# A nanobody against the strand edge of small archaeal modifier protein 2

The binder covered an exposed β-strand and a neighbouring helix end on small archaeal modifier protein 2, a ubiquitin-like protein from Sulfolobaceae. All structures and outcomes here came from computation, with nothing measured at the bench.

Target: MKVTVNLIKESKVVEVEVDEGSTIRDLLKKIGYTPQGSVVLRGNTPVPEDERVRSNETLTVFLVATGG

Starting nanobody: QVQLVESGGGLVQAGGSLRLSCAASGRLVSGSSMGWFRQAQGKEREFVATINTRRKLKYYTNSVKGRFTISRDDATNTVYLQMNSLKPEDTAIYYCAADRYNRLPSTPDTADFHYWGQGTQVTVSS

Numbering runs sequentially along each chain, without an antibody scheme. The nanobody's CDR2 and adjoining framework paired backbone to backbone with the target strand from S11 to E17, while CDR3 reached target E10, K12 and I31. Each round altered the template, the best design so far.

## CDR3 and the paired strand

Round 1 made P105I and T107M, where the proline had rested on target I31 and the threonine on target E10 and K12. Predicted binding was greatly reduced. No reliable pose emerged, leaving the new contacts unknown.

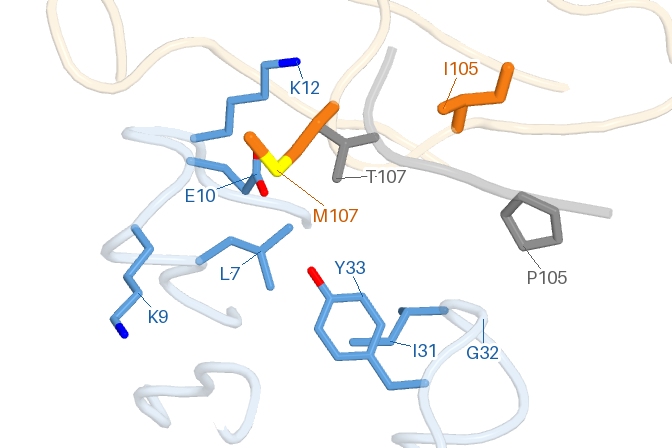
P105I and T107M on the template's pose near target E10, K12 and I31, with old side chains gray, new ones orange and target residues blue. These views use one predicted model apiece and draw its polar contacts as dashes; the discussion ignores those that don't recur across predictions.

Round 2 tried P105W and T107W at the same sites, plus K58A, whose backbone had bonded to target E15. The variant was predicted to bind far worse. Its placement was uncertain, and two tryptophans may have crowded the loop.

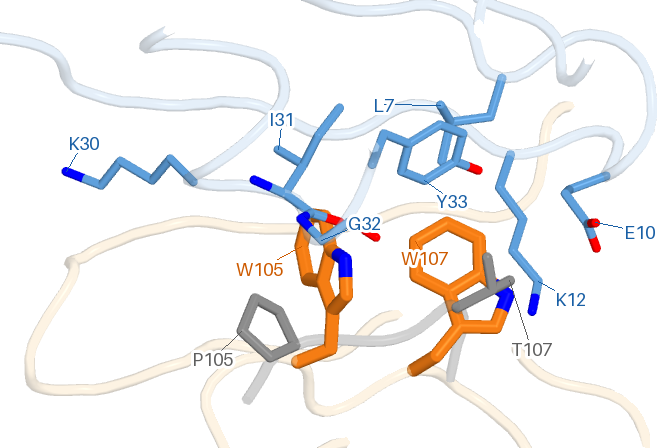
P105W and T107W on the template's pose near target E10, K12 and I31.

Round 3 paired T107A with K56L, replacing a lysine that paired with and lay against target E17. Predicted binding fell sharply. The complex was unresolved, though losing a positive charge beside a glutamate could have contributed.

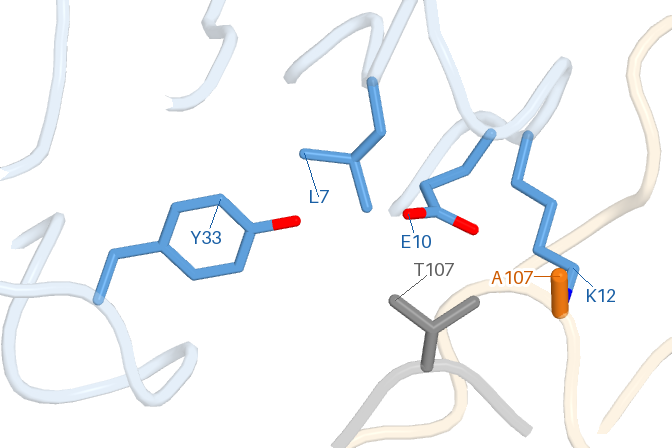
T107A on the template's pose near target E10 and K12.

Round 4 combined K56N, L57Y, Y59F and P105L. The old residues had touched, respectively, target E17, V14 and V16, V14, and I31. The set was predicted to impair binding severely, and without a dependable pose no single change could be blamed.

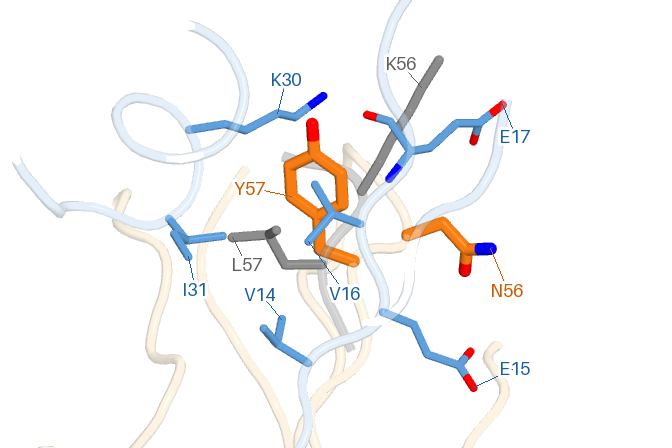
K56N and L57Y on the template's pose near target V14, V16 and E17.

Round 5 introduced N102P, S106P and P108E. Only P108 had held a steady contact, a backbone hydrogen bond to target K12. Predicted binding was much reduced, with no settled pose. The new prolines may have restricted the loop's shape.

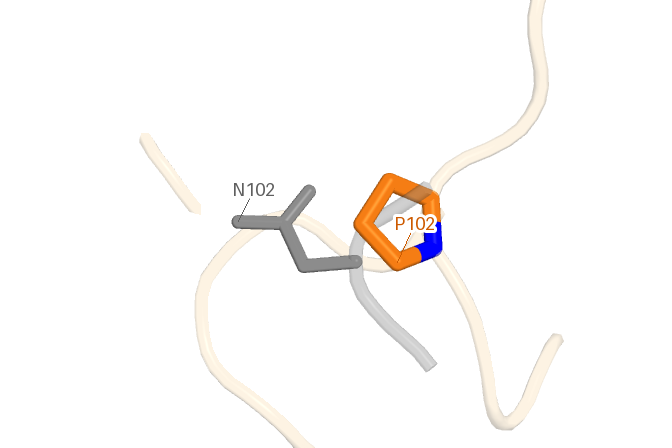
N102P on the template's pose, with no target residue close enough to draw.

Round 6 made T53S, Y101T, S106N and P108T. Again only P108, bonded to target K12, had been in steady contact. Predicted binding was greatly improved, and this became the template. T108 hydrogen-bonded to and packed against target K12, while N106 grazed target E10, K12 and I31. Binder Y59 gained contact with target K12, and T107 lost its packing. A small polar partner plausibly suited the lysine, though the four changes shared the credit.

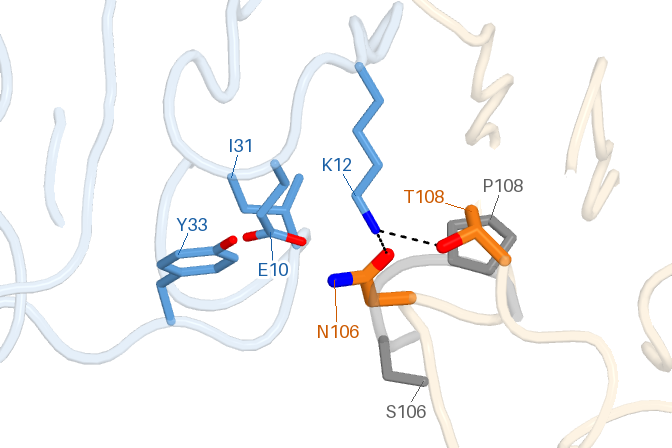
P108T and S106N near target E10, K12 and I31.

## CDR2 and the charged residues beside it

Round 7 brought S33T, R55Q and K58R. S33 had made no steady contact, R55 had brushed target K30, and K58 had paired with target E15. The design was predicted to bind better, and all three were carried forward. Q55 formed a backbone hydrogen bond to target K30. R58 kept the pairing and added a salt bridge to target E15, which may have outweighed its closeness to the positive target K2.

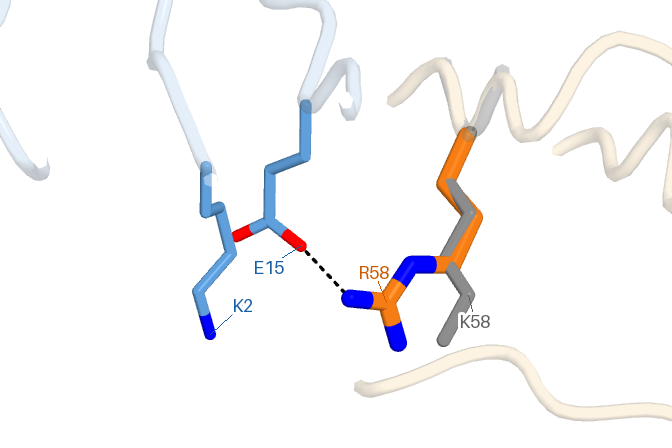
K58R near target K2 and E15.

Round 8 tried K56M, R58Y, Y59W and N106V. The first two sites had engaged target E17 and E15, Y59 had covered target L7, K12 and V14, and N106 had leaned on target I31. Predicted binding dropped steeply, with no trustworthy pose. Removing both positive charges opposite the glutamates was one possible cause.

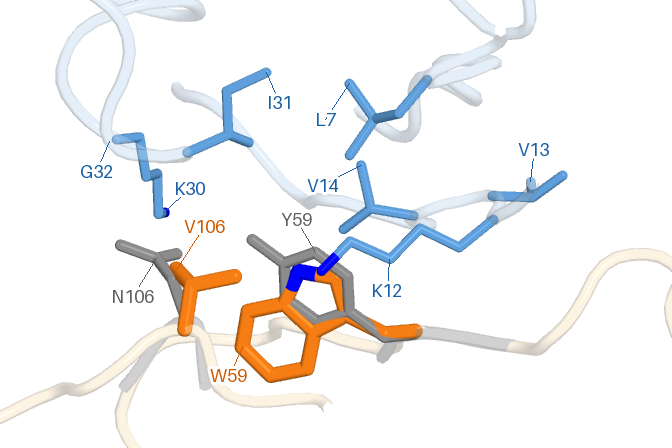
Y59W and N106V on the template's pose near target L7, K12, V14 and I31.

Round 9 made Y59F and T108L, removing hydroxyls from two residues that had contacted target K12. The pair was predicted to bind far worse. F59 kept target L7 and V14 but lost K12, L108 packed on that lysine without a hydrogen bond, and binder N106 left target I31. This suggested that the lysine preferred polar neighbours.

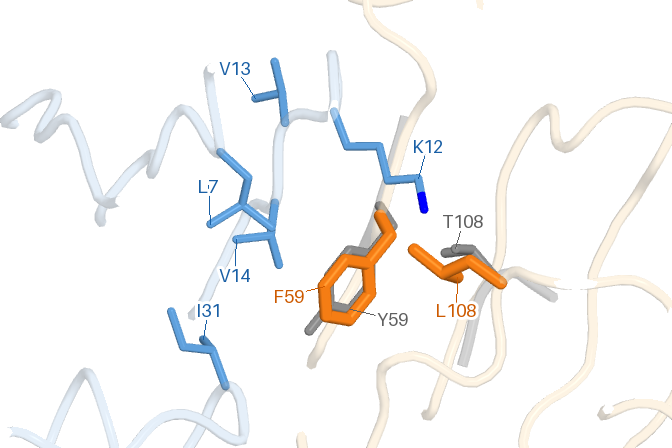
Y59F and T108L near target L7, K12 and V14.

Round 10 combined L57Y, R58K and N106F, at sites that had touched target V16, E15 and I31, respectively. Predicted binding was heavily reduced. No pose was convincing, and the two aromatic rings may have been too large.

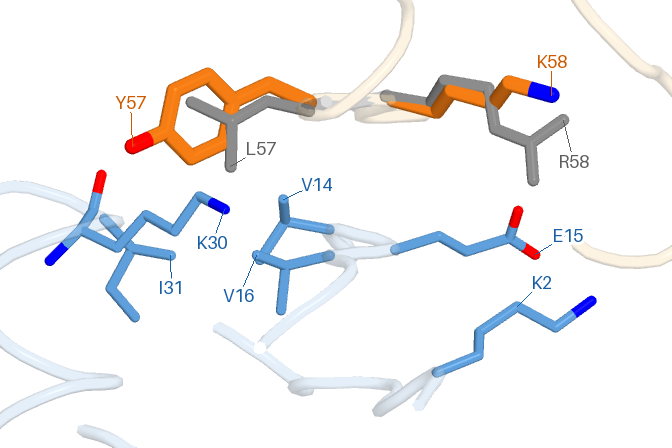
L57Y and R58K on the template's pose near target E15 and V16.

Round 11 used Q55D, R58N and N106Y, replacing partners of target K30, E15 and I31. These were predicted to impair binding greatly. The pose was uncertain, but asparagine could not have preserved the arginine's salt bridge.

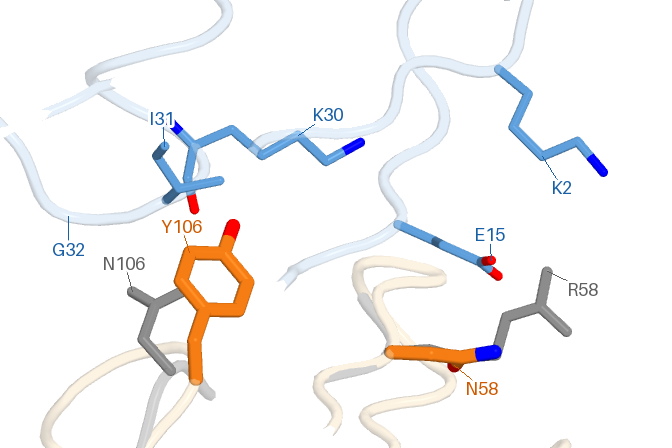
N106Y and R58N on the template's pose near target E15, K30 and I31.

## The CDR3 flanks and the helix end

Round 12 made N102G and H114Y, at positions without steady target contact. Predicted binding was improved, and the template took both. Neither new residue gained a steady contact, but binder N106 now hydrogen-bonded to the backbone of target K30, perhaps because the loop had shifted. In this model binder K56 had a salt bridge to target E17, while R58 kept only its backbone bond.

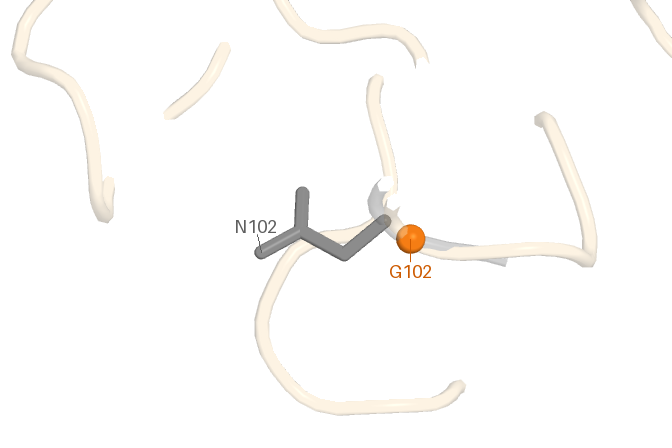
N102G, with no target residue close enough to draw.

Round 13 restored three starting residues through Q55R, R58K and G102N. Q55 and R58 had made backbone bonds to target K30 and E15, while G102 had no steady contact. The variant was predicted to bind much worse. Both bonds survived, but K56 lost its salt bridge and N106 its hydrogen bond, suggesting an indirect effect.

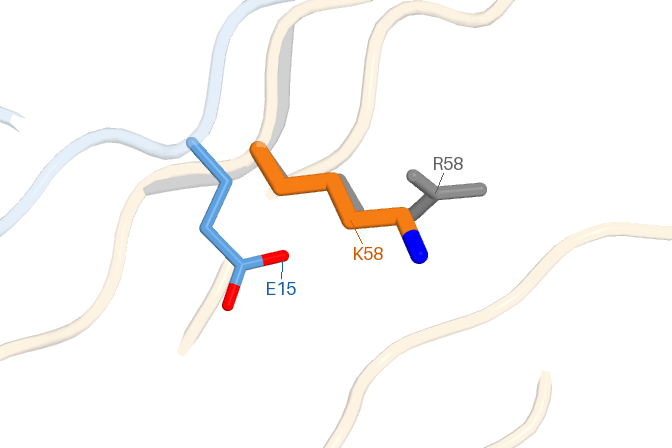
R58K beside target E15.

Round 14 applied Q55K, L57V, R58L and N106G, at sites that had met target K30, V16, E15, and both K30 and I31, respectively. Predicted binding suffered a large reduction. The three CDR2 positions kept their contacts, whereas G106 had none, so losing the hold on the helix end was a likely contributor.

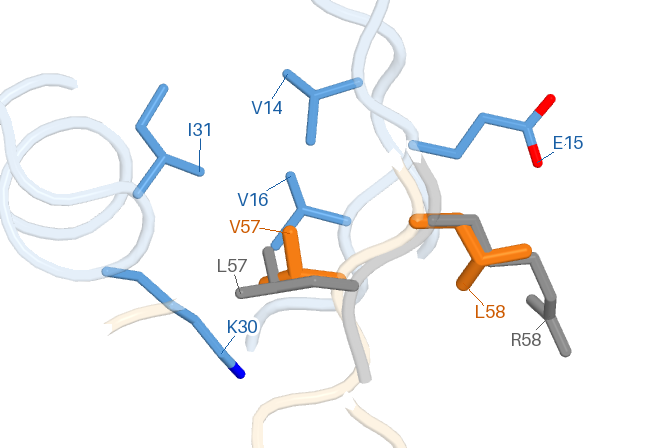
L57V and R58L near target V14, E15 and V16.

## Side chains along the strand

Round 15 made K56V, L57Q and R58H, opposite target E17, V16 and E15. The design was predicted to bind far worse and had no reliable pose. Giving up a salt bridge and placing a polar group against valine could both have hurt.

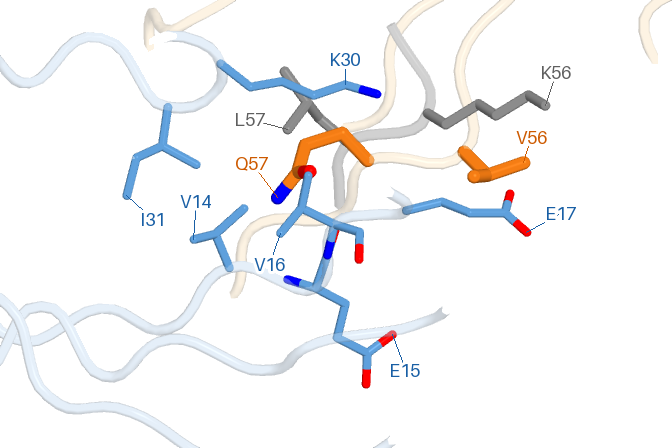
K56V and L57Q on the template's pose near target V16 and E17.

Round 16 tried L57F, R58V and Y59L, replacing contacts with target V16, E15 and the L7, K12 and V14 patch. Predicted binding was sharply reduced. With the complex unresolved, contacts offered no explanation.

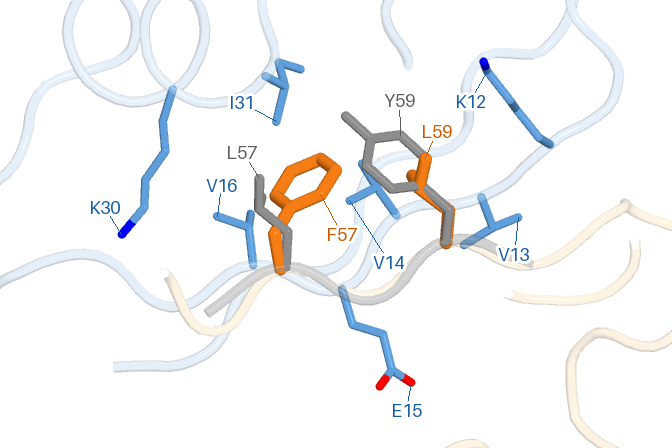
L57F and Y59L on the template's pose near target K12, V14 and V16.

Round 17 paired R58M with Y59F, where the arginine had bonded to target E15 and the tyrosine had covered that same patch. The pair was predicted to impair binding markedly. M58 kept the backbone bond and packed on target E15, and binder T108 gained packing on target K12. However, F59 again lost that lysine, and N106 lost its bond to target K30. The tyrosine hydroxyl may have mattered, although it was never tested alone.

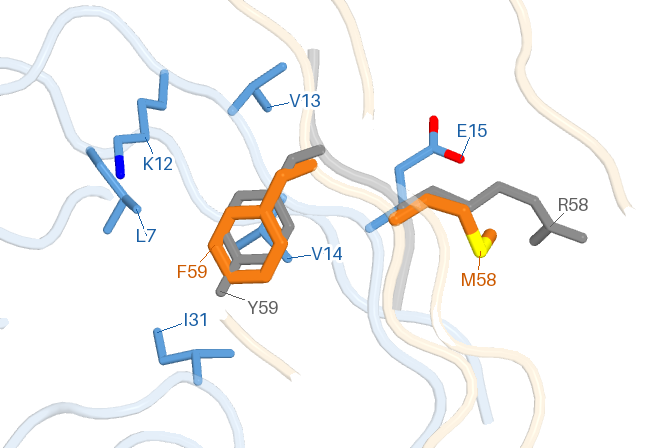
Y59F and R58M near target L7, K12, V14 and E15.

Round 18 introduced R58E and T108I, whose predecessors had hydrogen-bonded to target E15 and K12. Predicted binding was far worse, without a credible pose. Likely factors were a glutamate facing a glutamate and the missing threonine hydroxyl.

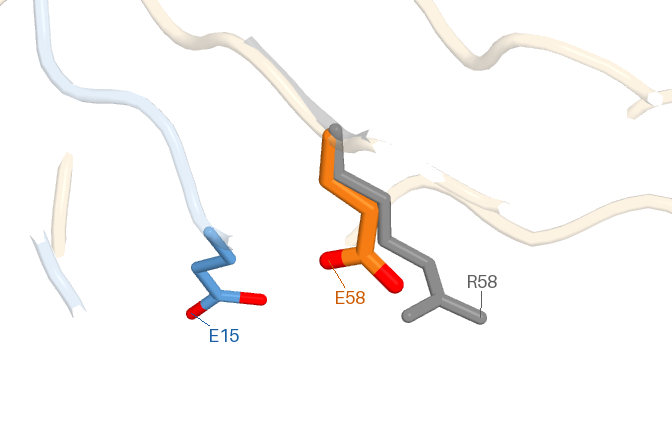
R58E on the template's pose beside target E15.

Round 19 made K56A, R58S and N106H, replacing partners of target E17, E15, and K30 and I31. Predicted binding was greatly reduced. No pose was dependable, and the loss of both positive side chains may have contributed.

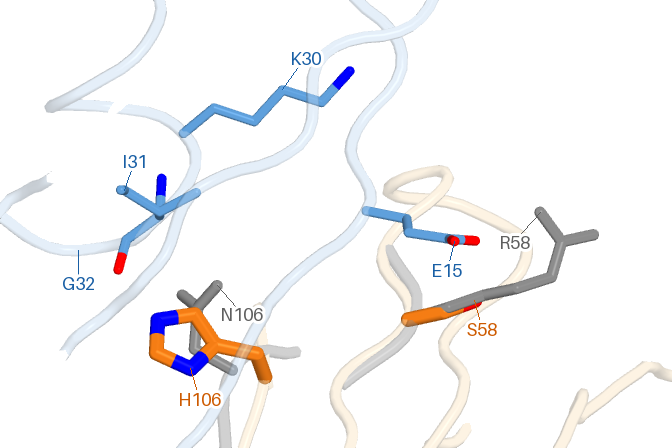
N106H and R58S on the template's pose near target E15, K30 and I31.

## The whole interface

The round 12 design was the best overall, carrying S33T, T53S, R55Q, K58R, Y101T, N102G, S106N, P108T and H114Y. It had a confidently modelled interface and was predicted to bind far better than the start.

Final nanobody: QVQLVESGGGLVQAGGSLRLSCAASGRLVSGSTMGWFRQAQGKEREFVATINSRQKLRYYTNSVKGRFTISRDDATNTVYLQMNSLKPEDTAIYYCAADRTGRLPNTTDTADFYYWGQGTQVTVSS

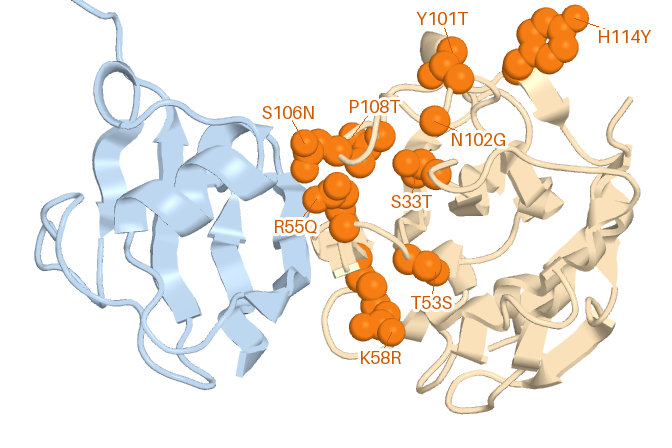
The final complex, with the target pale blue, the binder pale orange and side chains that differ from the start as orange spheres.

The predictions favored a binder that extended the target's sheet, with backbone bonds from K56, R58, Y60 and N62 to target E17, E15, V13 and S11. Framework F47 packed on target K12, and K65 touched target N6 and V13.

Along the strand, they favored positive side chains at binder 56 and 58 opposite the glutamates, leucine at 57 against target V16, and tyrosine at 59 across target L7, K12 and V14. Small polar residues suited CDR3, with T108 bonding to target K12 and N106 holding the helix end alongside Q55 of CDR2.

They disfavored variants that put bulky hydrophobic groups at binder 105 to 108, removed the hydroxyls near target K12, or made 56 or 58 neutral or 58 acidic. Since every round combined changes, these preferences are inferences from groups of residues.